Scientist: A lone phenylalanine is the only aromatic residue at this site on the target, an HTH crp-type domain-containing protein from Brevundimonas. The binder is a three-helix miniprotein.

The target sequence: MSHGSISRVASFLLDIHRATGGFEIALSQSNIGALLSLRRSSINQACQSLRAAGALRTVRGRILLKDEAVLASVACCHYRPRSPAFAEAIAAEAA

The starting binder: PSALERLEELTAQVTDPEARRIGESVVRQFRRAEGLPPSPERREAAARINETLREFFRRVEAQ

Modelled complex:
Amino acid sequence: MSHGSISRVASFLLDIHRATGGFEIALSQSNIGALLSLRRSSINQACQSLRAAGALRTVRGRILLKDEAVLASVACCHYRPRSPAFAEAIAAEAA
Amino acid sequence: PSALERLEELTAQVTDPEARRIGESVVRQFRRAEGLPPSPERREAAARINETLREFFRRVEAQ
């Protein structure tokens, strides 16, 4: 699985969060895949990885953001971590 | 490209005139919300964006 896909999804969700301040985003995994031109397997795996990291939950037709710091760490490997747990999340994604 | 740029690109490819209008509307709503401080107005804008996104993709998927 390409770690580029998970980073792209995380960055996309952060953009929306920054634009609105909202933690609920009315997009399905399929909608995000269409917007990012990702194959079904790529968007499914990326979303599963973000769920496993605790960054978000998915419900029908919606994404619920749970942890902005984890999301930010996945979005950019260059993002300076604010805590040791965040640094560990970055390292896990890079692996 | 930003999330907003991705929405613009998809909207430009939509052939249904009503779906295109809705896509253009959600792009404008995002731009407005970006300029708002934390406020009841911003929370309302976020809710409206979600409503508009839902309608946009309903029509896009129906094509």

What kind of evidence is there?

Colleague: Every structure and outcome here is computed, and none is measured. Each round makes substitutions in the binder and compares the result with the running best, initially the starting design.

Scientist: Round one is Ala3→Arg + Asn50→Met. Ala3 rests on target Phe12 and hydrogen-bonds to Asp15 through its backbone, while Asn50 bonds to the backbone of target Glu24 and Ala26.

Colleague: Predicted binding is greatly reduced, and no reliable pose emerges. Methionine cannot make asparagine's bonds, and arginine may crowd a tight spot.

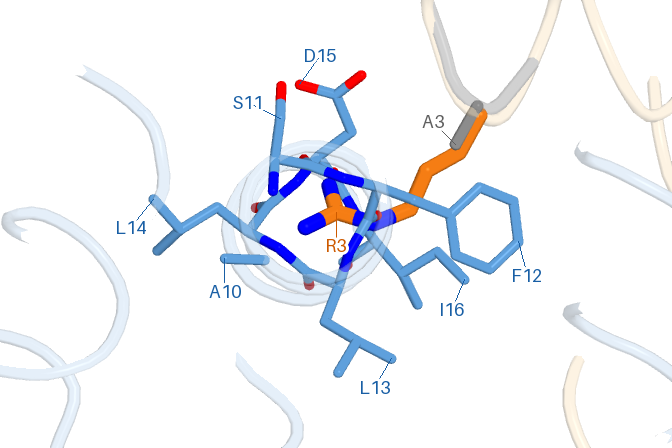
Ala3→Arg near target Phe12 and Asp15, with the old side chain gray, the new one orange and target residues blue. Here and below, any dashes link polar atoms that lie close in one sampled model; a bond that most other predictions lack is treated as absent in the text.

Scientist: What about Asn50→Gln + Glu61→Tyr? Asn50 holds that target loop, and Glu61 hydrogen-bonds to target Asn31.

Colleague: Predicted affinity decreases sharply, leaving the pose uncertain. Glutamine keeps the amide but may overreach, and tyrosine removes Glu61's carboxylate.

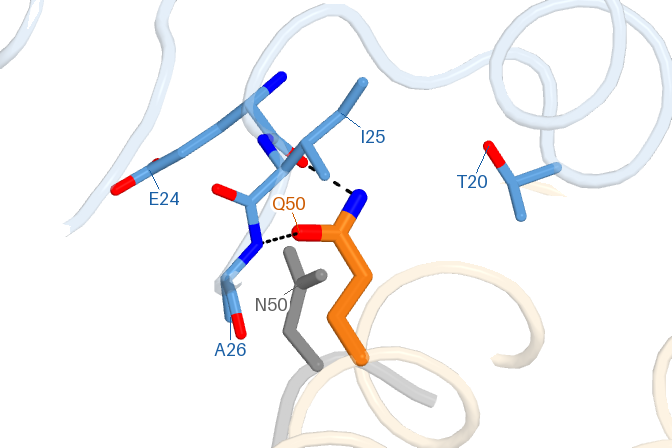
Asn50→Gln beside target Glu24, Ile25 and Ala26.

Scientist: Next is Arg6→Met + Phe30→Tyr. Arg6 touches target Leu36, close to the like-charged Arg8. Phe30 covers target Ile16, Ala19 and Thr20.

Colleague: This is predicted to weaken binding. Met6 keeps Leu36 without the repulsion, but Tyr30 loses Ala19. Its hydroxyl may suit that largely nonpolar patch poorly.

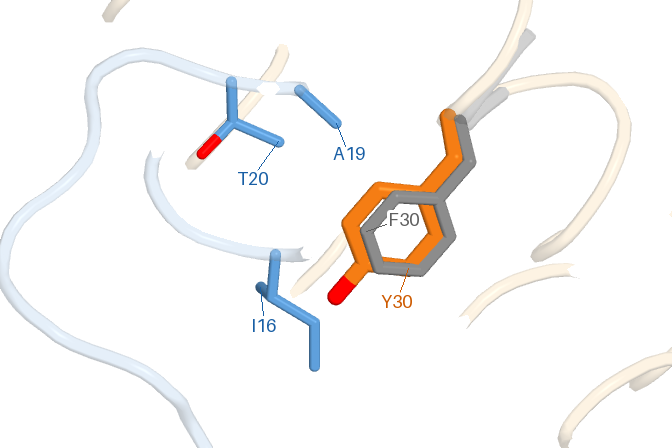
Phe30→Tyr with target Ile16, Ala19 and Thr20.

Scientist: And Phe30→Ile + Asn50→Leu + Thr52→Ser + Ala62→Ser? The first two touch the target's Ile16 patch and loop, and the others make no lasting contact.

Colleague: The calculation strongly disfavors it. The binder sits differently, with Ile30 on target Ile90 and Leu50 on Ile16, Ile25 and Leu27. Losing Asn50's bonds may let it wander.

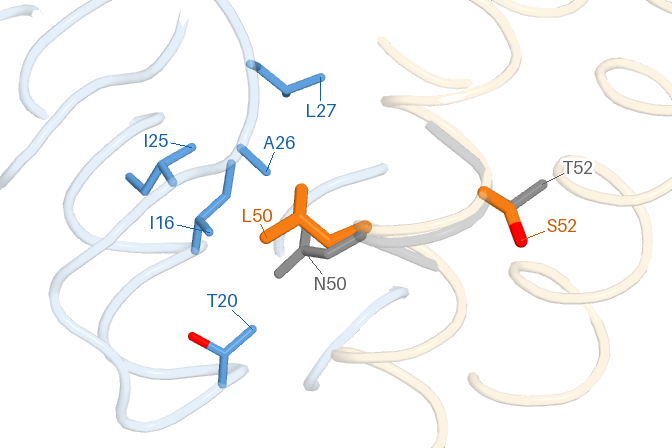
Asn50→Leu and Thr52→Ser, with target Ile16, Ile25 and Leu27.

Scientist: Take Leu7→Arg + Leu10→Phe + Arg42→Lys + Leu53→Pro. Leu7 and Leu10 meet target Leu35, Leu53 meets Leu27, and Arg42 bonds to the backbone of target Arg18 and Ala19.

Colleague: It is predicted to diminish binding greatly, with no dependable pose. Proline could break the third helix, and Arg7 brings charge to a greasy contact.

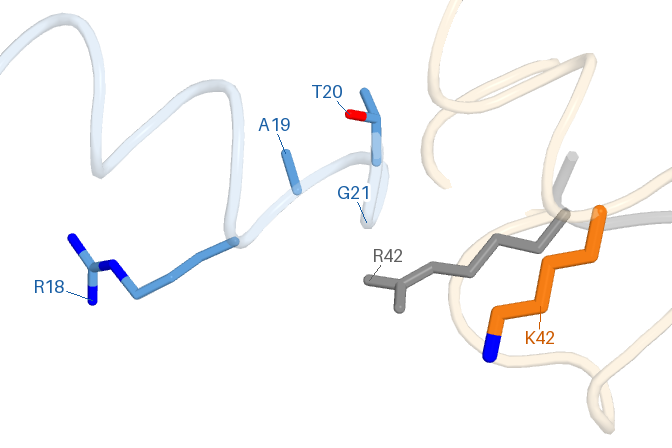
Arg42→Lys near target Arg18, Ala19 and Thr20.

Scientist: How about Phe30→Met + Phe57→Leu? Phe30 lies on the target's Ile16 patch, and Phe57 spans target Leu27, Asn31 and Leu35.

Colleague: Predicted affinity decreases steeply, and the binder finds no clear placement. Removing both rings may leave too little packing surface.

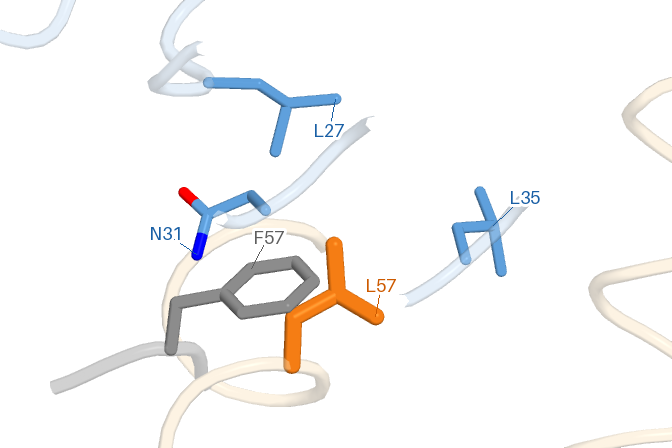
Phe57→Leu with target Leu27, Asn31 and Leu35.

Scientist: Then Ala3→Thr + Arg54→Leu, where the old residues touch target Phe12 and Asp15, and target Ala26, respectively?

Colleague: Predicted binding is much reduced, without a trustworthy pose. Branched threonine may fit poorly where alanine sat, though Leu54 could also be responsible.

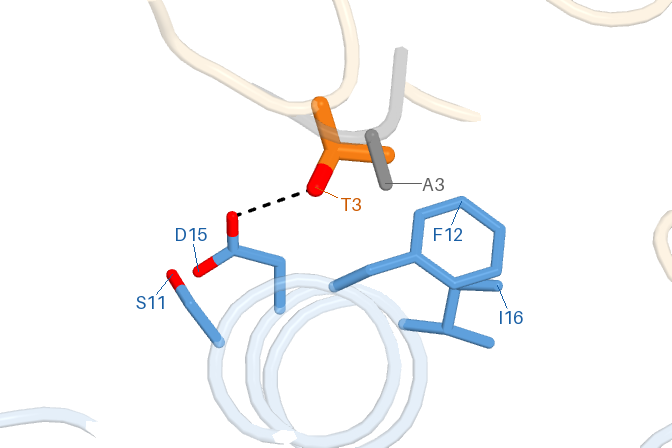
Ala3→Thr beside target Phe12 and Asp15.

Scientist: Round eight is Ala3→Lys + Glu34→Val. Ala3 adjoins target Asp15, and Glu34 shares a backbone-to-backbone hydrogen bond with target Ala19.

Colleague: The pair is heavily disfavored by the calculation, and the pose is unresolved. Lysine's bulk may outweigh any attraction to Asp15, and valine is a poor helix former.

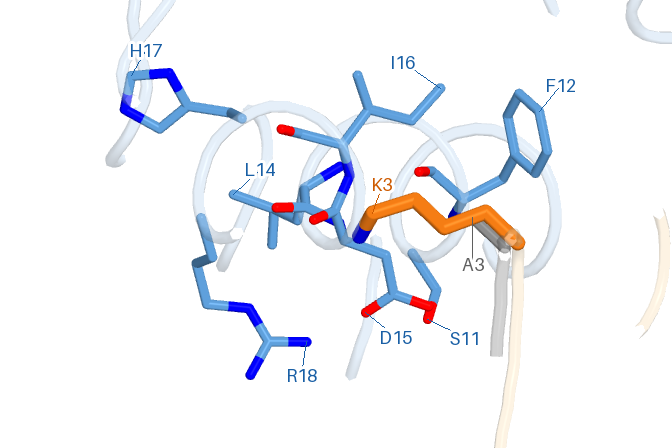
Ala3→Lys near target Phe12, Asp15 and Ile16.

Scientist: What of Phe30→Tyr + Glu34→Leu + Arg42→Gln + Phe57→Thr? The first three surround target Ala19, and Phe57 lies between target Leu27 and Leu35.

Colleague: Predicted affinity decreases greatly, with no settled pose. Glutamine lacks arginine's reach and threonine covers less than a ring, so two contacts may give way together.

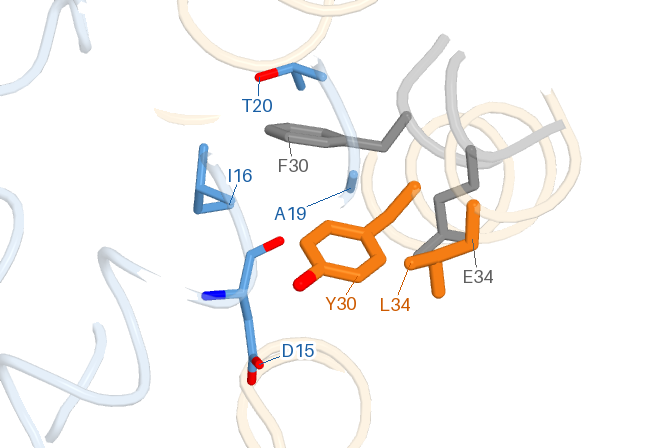
Phe30→Tyr and Glu34→Leu, with target Ile16, Ala19 and Thr20.

Scientist: And Phe30→Tyr + Ala33→Pro + Arg42→Phe + Phe57→Tyr? The first three all touch target Thr20, while Phe57 touches Leu27, Asn31 and Leu35.

Colleague: These are predicted to weaken binding severely, and no convincing pose appears. Proline may distort the second helix, and phenylalanine's ring cannot replace Arg42's hydrogen bonds.

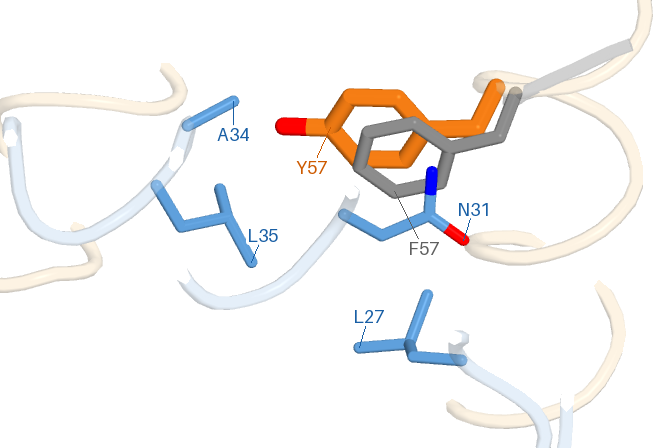
Phe57→Tyr with target Leu27, Asn31 and Leu35.

Scientist: Consider Phe30→Met + Asn50→Leu, at the target's Ile16 patch and the loop around its Ile25.

Colleague: Predicted binding is sharply reduced. The binder shifts, both new residues only graze the target, and Arg42 loses its bond to target Ala19. Nonpolar packing seems a poor replacement for Asn50's directional bonds.

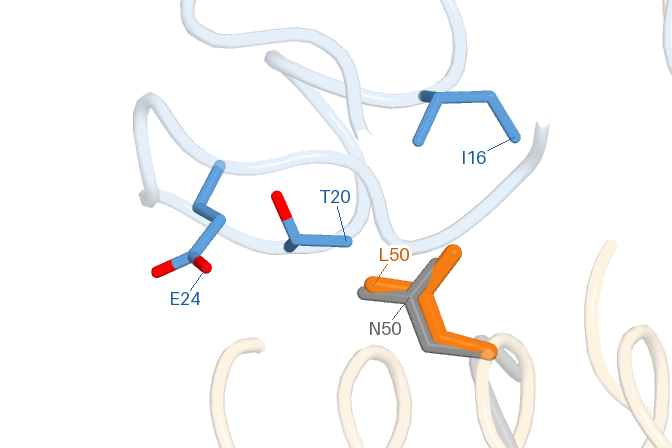
Asn50→Leu near target Ile16, Thr20 and Glu24.

Scientist: Next comes Phe30→Ile + Ala46→Lys. Phe30 covers target Ile16, Ala19 and Thr20, and Ala46 just brushes Thr20.

Colleague: The calculation disfavors this by a wide margin. Lys46 bonds to the backbone of target Arg18, but Arg42 loses that bond and Glu34 leaves target Ala19. Ile30 keeps only Ala19. The lysine may displace contacts more than add to them.

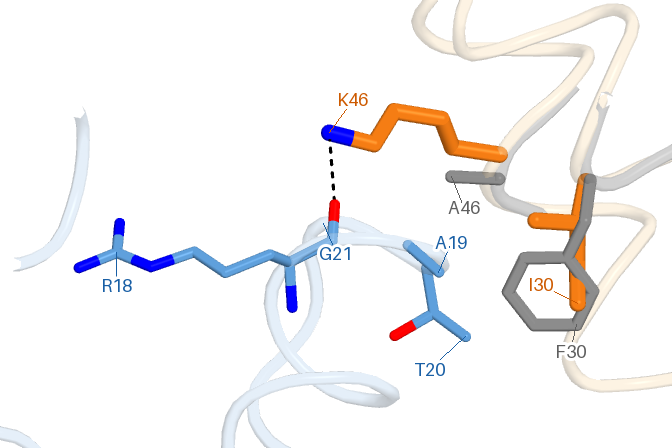
Ala46→Lys and Phe30→Ile, with target Arg18, Ala19, Thr20 and Gly21.

Scientist: What about Leu7→Met + Arg42→Tyr? Leu7 meets target Leu35, and Arg42 grips the backbone of target Arg18 and Ala19.

Colleague: Predicted affinity decreases a great deal. Met7 keeps Leu35. Tyr42 bonds to Ala19 but not Arg18 and, with binder Pro38, meets target Phe86 and Ile90. Glu34 leaves Ala19 and Phe30 leaves Thr20, so the new packing apparently costs more than it brings.

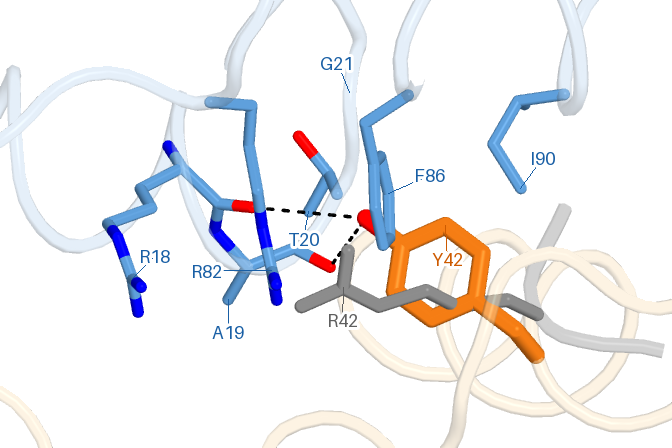
Arg42→Tyr with target Arg18, Ala19, Phe86 and Ile90.

Scientist: And Leu7→Ile + Leu10→Tyr, where both leucines rest on target Leu35?

Colleague: Predicted binding is improved, and this becomes the running best. Both keep Leu35, and Tyr10 also reaches target Ala34. Broader coverage of this nonpolar patch is a plausible reason, though neither substitution appears alone.

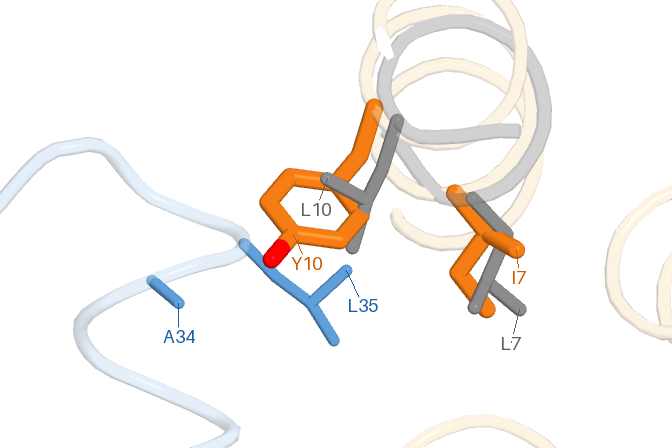
Leu10→Tyr and Leu7→Ile, with target Ala34 and Leu35.

Scientist: On that design, what do Ala3→Lys + Ala33→Gln do? Ala3 sits against target Phe12 and Asp15, and Ala33 lightly touches target Ala19 and Thr20.

Colleague: They are predicted to diminish binding sharply, with no reliable pose. Long side chains here may hold the helices away from the target.

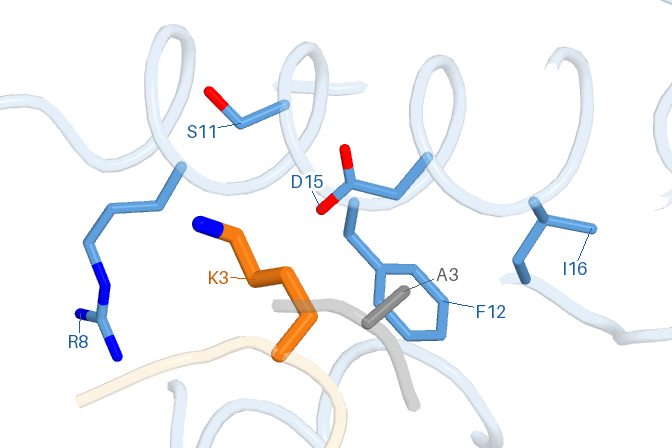
Ala3→Lys near target Phe12 and Asp15.

Scientist: How about Leu53→Arg + Glu61→Tyr? Leu53 lies on target Leu27, and Glu61 bonds to target Asn31.

Colleague: Predicted affinity decreases drastically, and the placement is uncertain. Arginine puts charge against a hydrophobic residue, while tyrosine may forfeit the Asn31 bond.

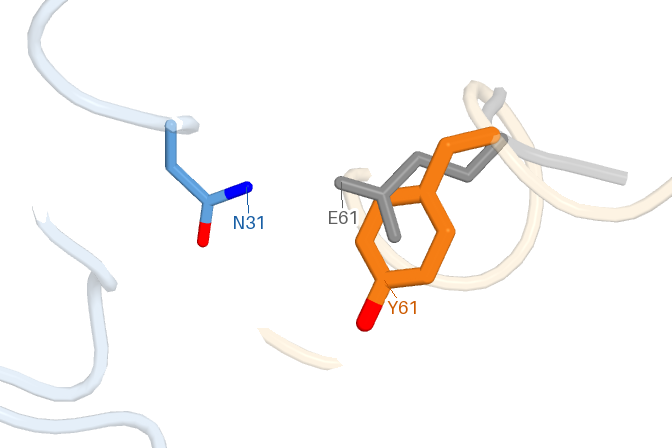
Glu61→Tyr beside target Asn31.

Scientist: Take Arg6→Gln + Phe30→Leu + Glu34→Ala + Phe57→Trp. On the target, Arg6 touches Leu36 near Arg8, Phe30 touches Ile16 and Thr20, Glu34 touches Ala19, and Phe57 touches Leu27, Asn31 and Leu35.

Colleague: The set is predicted to strengthen binding and becomes the running best. Gln6 keeps Leu36 without the charge clash, Leu30 only skims its patch, and binder Ala34 makes a backbone bond to target Ala19. Trp57 adds target Ala34, while Ile7 gains Phe12 and Leu53 gains Ala26. Less repulsion and wider packing could both contribute.

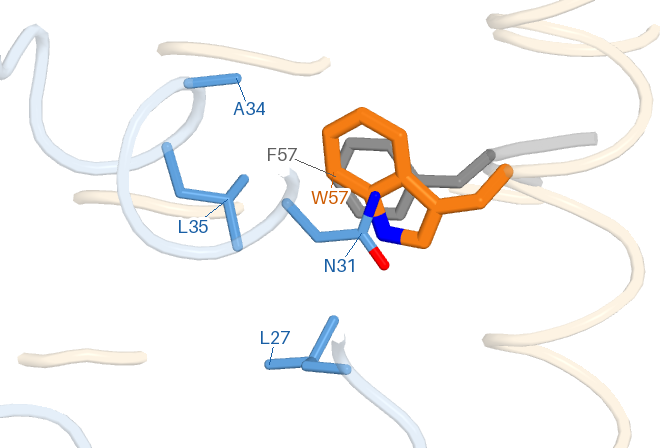
Phe57→Trp with target Leu27, Asn31, Ala34 and Leu35.

Scientist: What about the reversions Ala34→Glu + Trp57→Phe? Binder Ala34 bonds to target Ala19, and Trp57 spans target Leu27, Asn31, Ala34 and Leu35.

Colleague: Predicted binding is essentially unchanged, so the running best stays. Glu34 keeps the backbone bond, Phe57 loses target Ala34, and Leu53 loses Ala26. This suggests the previous gain owes more to Gln6, Leu30 or both.

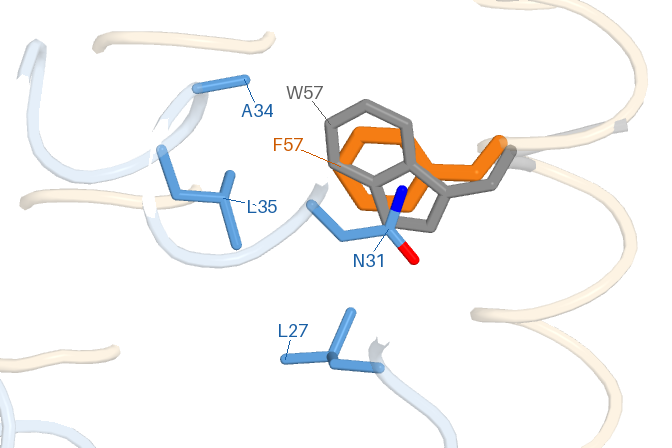
Trp57→Phe with target Leu27, Asn31, Ala34 and Leu35.

Scientist: Which design is best overall?

Colleague: The one from round seventeen, carrying Arg6→Gln + Leu7→Ile + Leu10→Tyr + Phe30→Leu + Glu34→Ala + Phe57→Trp. Its predicted binding is greatly improved over the start, and its interface is modelled with confidence.

Its sequence: PSALEQIEEYTAQVTDPEARRIGESVVRQLRRAAGLPPSPERREAAARINETLREFWRRVEAQ

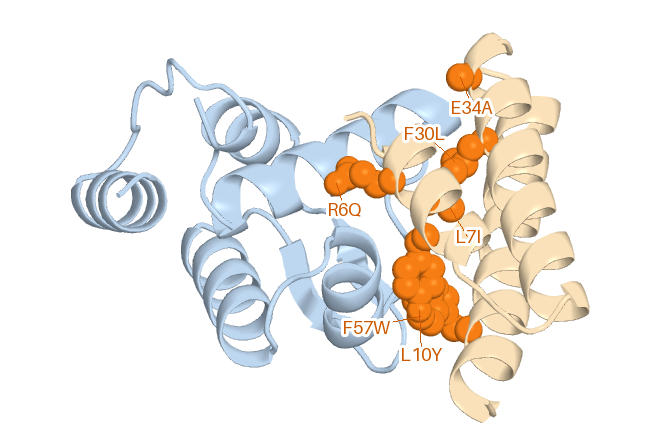
The final complex, target pale blue and binder pale orange, with side chains that differ from the start as orange spheres.

Scientist: So what does this target want from a binder?

Colleague: The predictions favor nonpolar cover for target Phe12, Leu27, Ala34 and Leu35, supplied by binder Ile7, Tyr10, Leu53 and either tryptophan or phenylalanine at position 57. They favor keeping the hydrogen bonds from Arg42 and Asn50 to the target's backbone, and from Glu61 to its Asn31. Small residues suit binder positions 3 and 33, and position 34 accepts alanine or glutamate. The best design has neutral glutamine at 6 and leucine at 30, although variants with methionine at 6, or with tyrosine, isoleucine or methionine at 30, fare worse.

The predictions argue against bulk at position 3, proline within the helices, charge against the target's leucines, and replacing Arg42 or Asn50, even with similar residues. Because substitutions always come in groups, each single-position preference remains an inference.